The target is a MoaD/ThiS family protein from a Chloroflexota bacterium, possibly a single domain of it.

Target sequence: MAKVFVPALMRKLSNEEPVVDIPGKTLREVVNNLDDAYPGMKDLIIENGRVRPGLALAVDGVMSATGLMAKVPEDGEVHILPAIGGG

The site spans helical residues, including Leu13, Arg28, Asn32, Asp35, Asp36, Lys42 and Asp43, and loop residues such as Pro39, Gly40 and Glu47 to Gly49. The binder is an antibody Fv, numbered sequentially along each chain. Its residues are marked heavy or light; all others are the target's.

Starting design: VH: EVQLVQSGAELKKPGESLKISCKASGYDVLRSYIVWVRQMPGEGLEWMGSIHLLIELIRYSLSFEGRVTFSVDKSTTTAYLQWSSLKVSDSAIYYCARRQQLKGGYYSFDPWGQGTLVTVSS VL: DIVMTQSPSSLSASVGDRVTITCRASQSIDDYLNWYQQKPGKAPKVLIYAADKLQSGIPSRFSGSGSGSHFTLTISSLQPEDFATYYCQEYDDDSRFTFGQGTKVEIK

A model of the two together, with the target as the first chain:
């Protein structure tokens, strides 16, 4: 199970839980499984088959440049972060 | 029991507005999407779009964007489909359905409402 | 956009026949494909999801196969209640949906 850190803007969907345990070996699998558990999450994360421009995903503290193809370790940490608009 | 119950048949004239409803019950309605599907007489099925009832996130099909409006009343778990100005070509059966979440990021439409017949004639 | 093409558009068959319906996508959709049945005057119902997974409560004579761009729905032994119109449906990562044009299965 990966630990998925949900940003404040998305916590309505996770019952205000900031961290949830989600299975998956890639970011795509984790996002799909997150949406299975909390319907609507995928639509907040994905646009045109890619991570939405306003978000970034990090695996164990490393930003994913390859997006949804990135591997996720069994006990990995996935952070869903707002992108910085000014930068 | 999961149910989607739609409002009754409508007979309208071109240029009139219309709002039809889909009341959902028997599941965690606020945490799921309702979809709208058009079926013109003797034709196939057309996905019109989806609305998430809690966060009110809407996706319109490109064919229907600007033509219709989706809305929701969370307190009654009711989704709405609305036209500001009906055309004769809007005559069809309109279904709502639950977009069901299935394991592995899969979706299907299950169950469906009974359909609302909209007839627009001069 | 993805174009979904079903074939045949209609077919006539007898009770007990094996029926095969195909659905082709204009590009690869992996296994994001569903099959629906619609009887006259009724709402559609889902038969198959994820290309080959049987929906709960659906008889085992219905099966789905395929991946990528070519998919089939098979009815192994047609029953009187199976005379209906069948639709394939695809979707993408943006949760946008497209139905095929339908295949009408009629009694011979």
């Amino acid at each position: 199970m990966a630990k998925v850190f949900v940003p404040a803007l998305m916590r309505k969907l996770s019952n205000e839980e900031p961290v949830v345990d989600i299975p998956g070996k890639t970011l795509r699998e984790v996002v799909n499984n997150l949406d299975d558990a909390y319907p609507g999450m995928k639509d907040l994360i994905i646009e045109n088959g890619r991570v939405r421009p306003g978000l970034a995903l990090a695996v164990d503290g490393v930003m994913s440049a390859t997006g949804l193809m990135a591997k996720v370790p069994e006990d990995g940490e996935v952070h869903i972060l707002p992108a910085i608009g000014g930068g | 029991e999961v149910q989607l119950v739609q409002s009754g048949a409508e007979l309208k004239k071109p240029g009139e507005s219309l709002k039809i409803s889909c009341k959902a019950s028997g599941y965690d309605v606020l945490r799921s999407y309702i979809v709208w599907v058009r079926q013109m007489p003797g034709e196939g099925l057309e996905w019109m779009g989806s609305i998430h009832l809690l966060i009110e996130l809407i996706r319109y099909s490109l064919s229907f964007e600007g033509r219709v409006t989706f809305s929701v009343d969370k307190s009654t778990t009711t989704a709405y489909l609305q036209w500001s100005s009906l055309k004769v070509s809007d005559s069809a059966i309109y279904y709502c359905a639950r977009r069901q979440q299935l394991k592995g990021g899969y979706y299907s439409f299950d169950p469906w409402g009974q359909g609302t017949l909209v007839t627009v004639s001069s | 956009d993805i174009v979904m093409t079903q074939s045949p558009s209609s077919l006539s068959a007898s009770v007990g026949d094996r029926v095969t319906i195909t659905c082709r996508a204009s590009q690869s959709i992996d296994d994001y494909l569903n099959w629906y049945q619609q009887k006259p005057g009724k709402a559609p119902k889902v038969l198959i999801y994820a290309a080959d997974k049987l929906q709960s409560g659906i008889p085992s004579r219905f099966s789905g196969s395929g991946s990528g761009s070519h998919f089939t729905l098979t009815i192994s032994s047609l029953q009187p209640e199976d005379f209906a119109t069948y639709y394939c449906q695809e979707y993408d990562d943006d949760s946008r949906f497209t139905f095929g044009q339908g295949t009408k299965v009629e009694i011979k």

Every structure and outcome here comes from comparing computed models, and none is measured.

## Variant 1: heavy Y106K

Problem: Heavy Tyr106, in CDR-H3, has no lasting target contact. With Y106K, would you call predicted binding stronger or weaker?

Solution: Stronger, and the edit stays. Lysine makes no lasting contact either, though light Asp93 now packs against Lys42. The contacts offer no direct explanation.

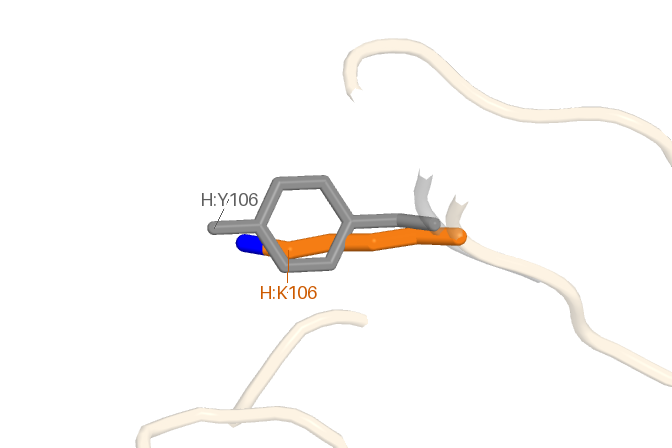
Heavy Y106K has no target residue near enough to draw; close-ups show old side chains in gray, new in orange and target residues in blue. In every panel, a dashed line is a polar contact in that particular model; the description keeps to bonds found in a majority of the models.

## Variant 2: heavy Y33W

Problem: Heavy Tyr33, in CDR-H1, rests against Gly40 and hydrogen-bonds to Asp43. Would Y33W be expected to bind less well than the running best?

Solution: Yes, far weaker binding is predicted. The complex cannot be placed reliably, perhaps because the larger ring does not fit.

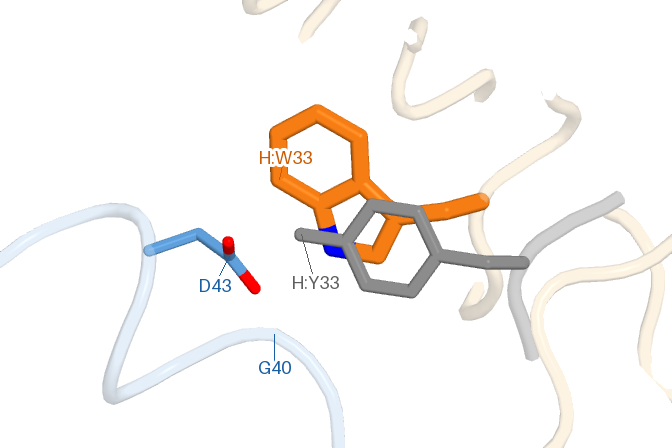
Heavy Y33W with Gly40 and Asp43.

## Variant 3: heavy G105F

Problem: Heavy Gly105, in CDR-H3, hydrogen-bonds to Asp36 through its backbone. Is G105F bad news for predicted binding?

Solution: Yes, it suffers badly, and no dependable arrangement emerges. A loop lying this close probably needs glycine's small size or backbone freedom.

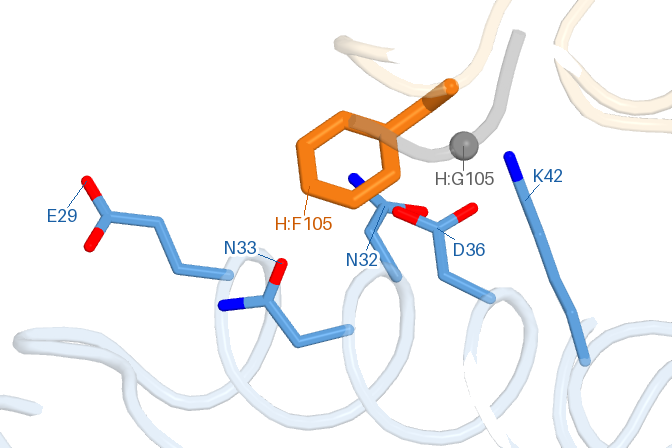
Heavy G105F with Glu29, Asn32, Asn33, Asp36 and Lys42.

## Variant 4: heavy R99Y

Problem: Heavy Arg99, in CDR-H3, forms a salt bridge with Asp43. Is R99Y predicted to bind more strongly?

Solution: No, it is predicted to bind far more weakly, with its position on the target uncertain. A neutral ring presumably cannot replace a flexible positive partner for the carboxylate.

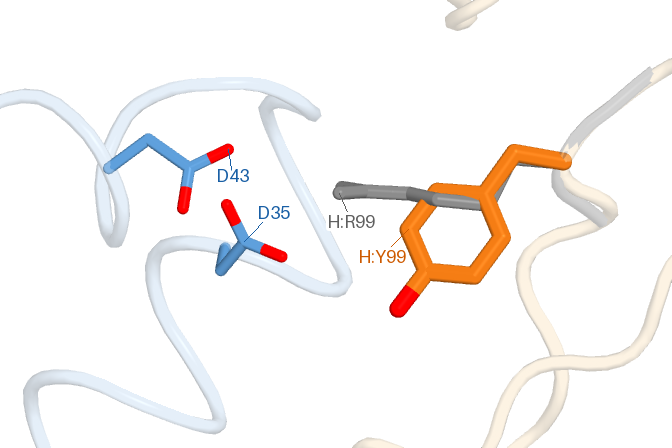
Heavy R99Y, laid onto the earlier design's pose, with Asp35 and Asp43.

## Variant 5: heavy Q101N

Problem: Heavy Gln101, in CDR-H3, hydrogen-bonds to Asp35's side chain and backbone and leans on Pro39. Would you expect Q101N to loosen the hold?

Solution: No, the predicted hold tightens, and the edit is kept. Asparagine preserves those contacts, so the shorter amide may simply make them more comfortably.

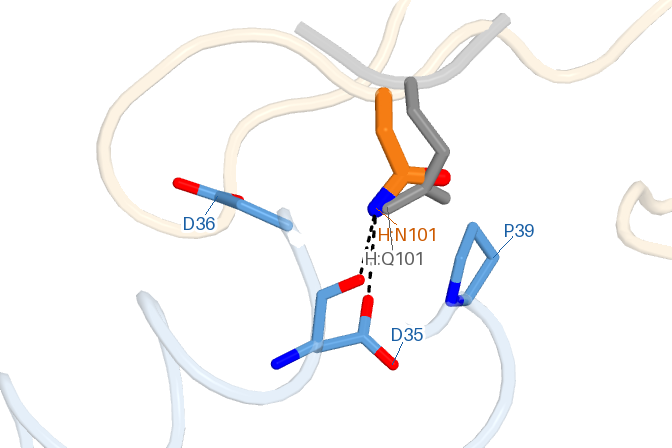
Heavy Q101N with Asp35, Asp36 and Pro39.

## Variant 6: light S95Y

Problem: Light Ser95, in CDR-L3, hydrogen-bonds to Asp43. With S95Y, would you call the modelled binder stronger or weaker?

Solution: Much weaker. The model finds no trustworthy binding mode. Tyrosine still offers a hydroxyl, but its ring likely crowds the space around Asp43.

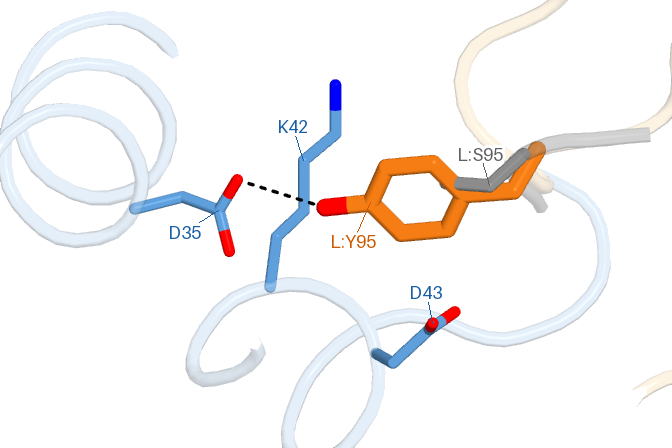
Light S95Y with Asp35, Lys42 and Asp43.

## Variant 7: light Y32N

Problem: Light Tyr32, in CDR-L1, only grazes Asn32 and Lys42. Would Y32N be expected to bind less well?

Solution: No, comparable binding is expected, so the running best stands. Asparagine has no persistent contact. Light Asp93 loses its packing and salt bridge with Lys42, while heavy Arg99 gains a salt bridge with Asp35, which may compensate.

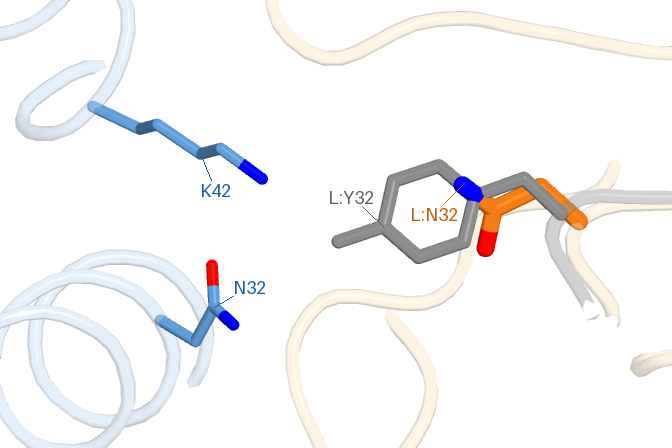
Light Y32N with the target's Asn32 and Lys42.

## Variant 8: light Y32S

Problem: Is Y32S, which shrinks that same grazing light Tyr32 further, bad news for predicted binding?

Solution: No, it is neutral news, and tyrosine stays. Serine has no regular contact, and light Asp93 stops packing on Lys42. Both replacements suggest that the ring contributes little.

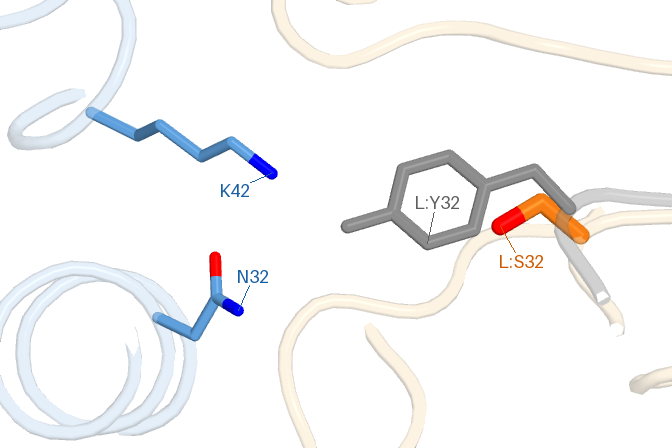
Light Y32S with the target's Asn32 and Lys42.

## Variant 9: heavy Y33V

Problem: Return to heavy Tyr33, which touches Gly40 and hydrogen-bonds to Asp43. Is Y33V predicted to bind more strongly?

Solution: Yes, it appears to, and joins the running best. Valine merely brushes Asp43, but heavy Gly105 gains a backbone hydrogen bond to Lys42, and light Asp94 packs on Asn48 and bonds to Gly49's backbone. Taken with the tryptophan result, this suggests that less bulk lets neighbouring loops settle.

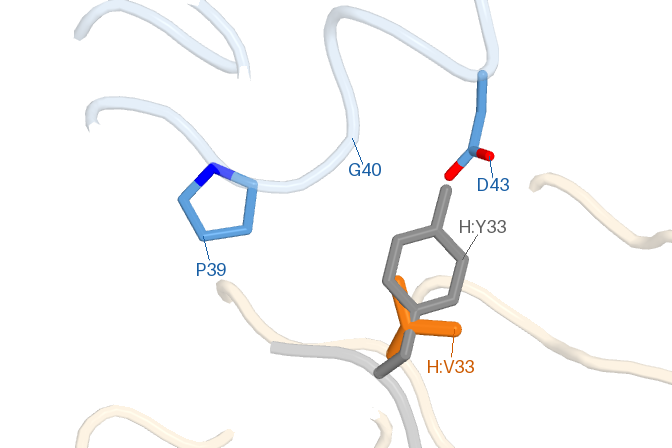
Heavy Y33V with Pro39, Gly40 and Asp43.

## Variant 10: light S95G

Problem: Light Ser95 still hydrogen-bonds to Asp43. Would you expect S95G to loosen the hold?

Solution: No, it tightens in the model, and the edit carries forward. Glycine keeps no stable contact. Given the tyrosine result, room or loop flexibility seems worth more here than the hydrogen bond.

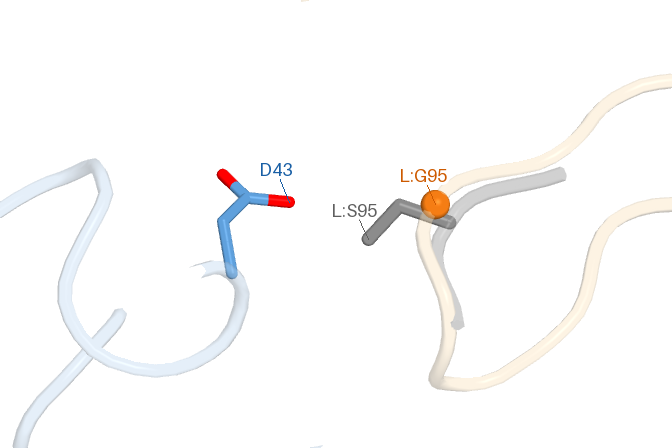
Light S95G with Asp43.

## Variant 11: light D94N

Problem: Light Asp94, in CDR-L3, packs against Glu47 and Asn48 and hydrogen-bonds to the backbones of Asn48 and Gly49. With D94N, would you call predicted binding stronger or weaker?

Solution: Weaker, so aspartate remains. Asparagine adds a bond to Asn48's side chain but loses the packing there and the bond to Gly49. A carboxylate, accepting hydrogen bonds at either oxygen, may suit this backbone better.

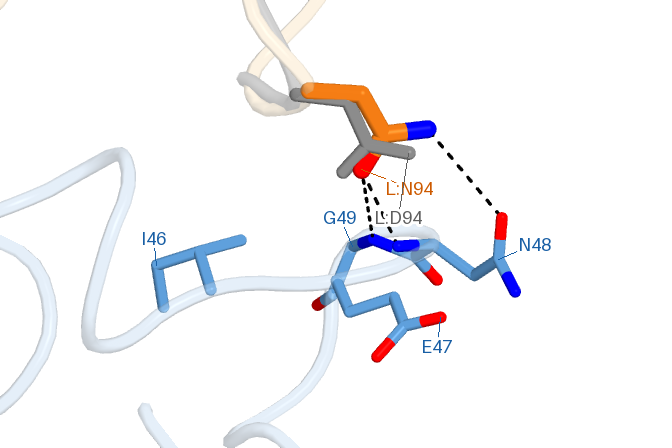
Light D94N with Ile46, Glu47, Asn48 and Gly49.

## Variant 12: heavy L102R

Problem: Heavy Leu102, in CDR-H3, just skims Asp36. Would L102R be expected to bind less well?

Solution: Yes, much weaker binding is predicted. Yet arginine packs on Asn32 and Asp36, hydrogen-bonds to Asn33 and forms a salt bridge with Asp36, while heavy Arg59 and Lys103 also gain contacts. Meanwhile, heavy His52 leaves Leu13, heavy Ile55 leaves Lys12, and heavy Asn101 loses Asp35's backbone. The new attraction may pull the binder out of register.

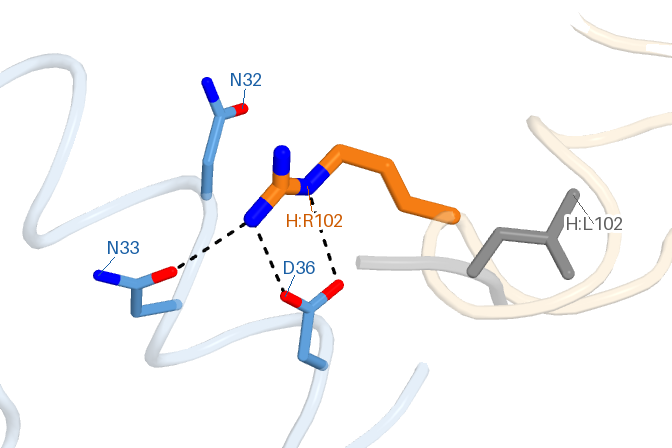
Heavy L102R with Asn32, Asn33 and Asp36.

## Variant 13: heavy E56S

Problem: Heavy Glu56, in CDR-H2, has no consistent target contact. Is E56S bad news for predicted binding?

Solution: No, it is neutral, and glutamate stays. Serine does not engage the target either, so the charge probably matters little.

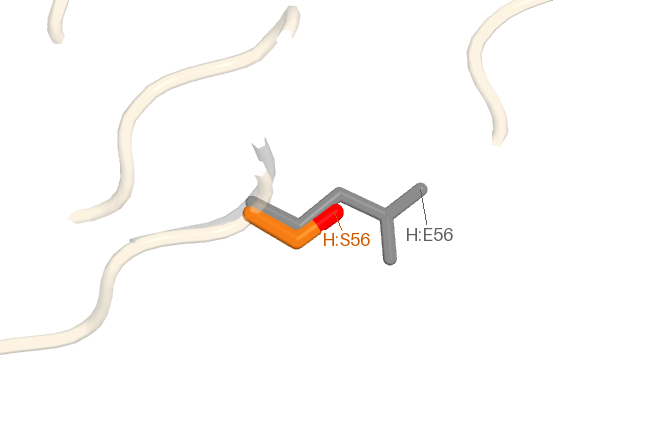
Heavy E56S, with no target residue near enough to draw.

## Variant 14: heavy K103D

Problem: Heavy Lys103, in CDR-H3, makes glancing contact with Asp36. Is K103D predicted to bind more strongly?

Solution: No, it appears comparable and is not kept. The new residue's backbone hydrogen-bonds to Asp36, perhaps offsetting losses: heavy Asn101 no longer packs on Pro39, and heavy Gly104 and Gly105 lose their bonds to Asn32 and Lys42, respectively.

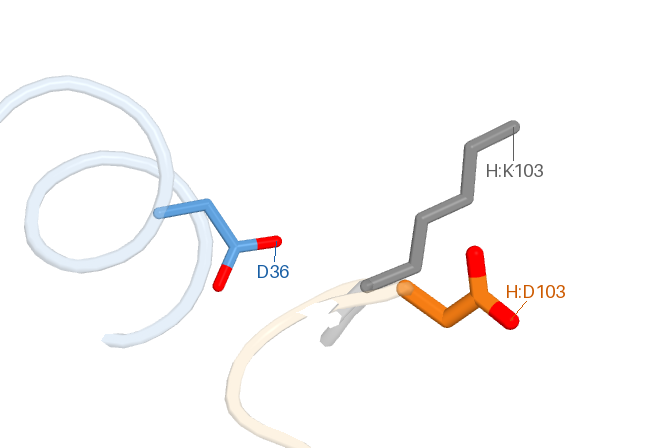
Heavy K103D with Asp36.

## Variant 15: heavy K103R

Problem: Would you expect K103R, at that same heavy Lys103 beside Asp36, to loosen the hold?

Solution: No, the predicted hold is about unchanged, and lysine stays. Arginine likewise only grazes Asp36. With either charge tolerated, this side chain seems peripheral.

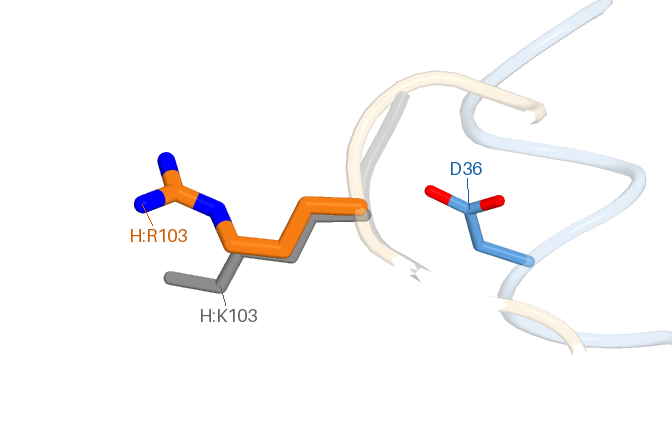
Heavy K103R with Asp36.

## What the target wants

The overall best combines heavy Y33V, Q101N and Y106K with light S95G. Its interface is modelled confidently, and its predicted binding is far stronger than the starting design's.

Final design: VH: EVQLVQSGAELKKPGESLKISCKASGYDVLRSVIVWVRQMPGEGLEWMGSIHLLIELIRYSLSFEGRVTFSVDKSTTTAYLQWSSLKVSDSAIYYCARRQNLKGGKYSFDPWGQGTLVTVSS VL: DIVMTQSPSSLSASVGDRVTITCRASQSIDDYLNWYQQKPGKAPKVLIYAADKLQSGIPSRFSGSGSGSHFTLTISSLQPEDFATYYCQEYDDDGRFTFGQGTKVEIK

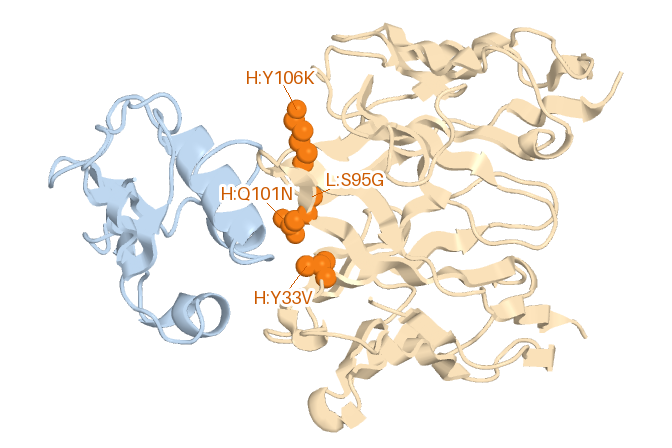
The final complex shows the target in pale blue, the binder in pale orange and side chains changed from the start as orange spheres.

The predictions favor matching the target's acidic patch with arginine at heavy 99 for Asp43, a short amide at heavy 101 for Asp35, and glycine at heavy 105, whose backbone meets Asp36 and Lys42. Aspartate at light 94 suits the Asn48 and Gly49 backbone.

Other modelled contacts go untested by edits. Heavy Arg59 pairs with Asp43, and light Asp93 with Arg28 and Lys42. Heavy Arg31, Gly104 and Tyr107 add hydrogen bonds, while heavy His52, Ile55 and Leu57 cover the greasy Leu13 and Leu44 patch.

Small residues are favored at heavy 33 and light 95, even at the cost of hydrogen bonds, as is lysine over tyrosine at heavy 106. Light 32 and heavy 56 and 103 tolerate the changes tried. The predictions argue against tryptophan at heavy 33, aromatic rings at heavy 99, heavy 105 or light 95, neutralizing light 94, and arginine at heavy 102, however inviting its salt bridge looks.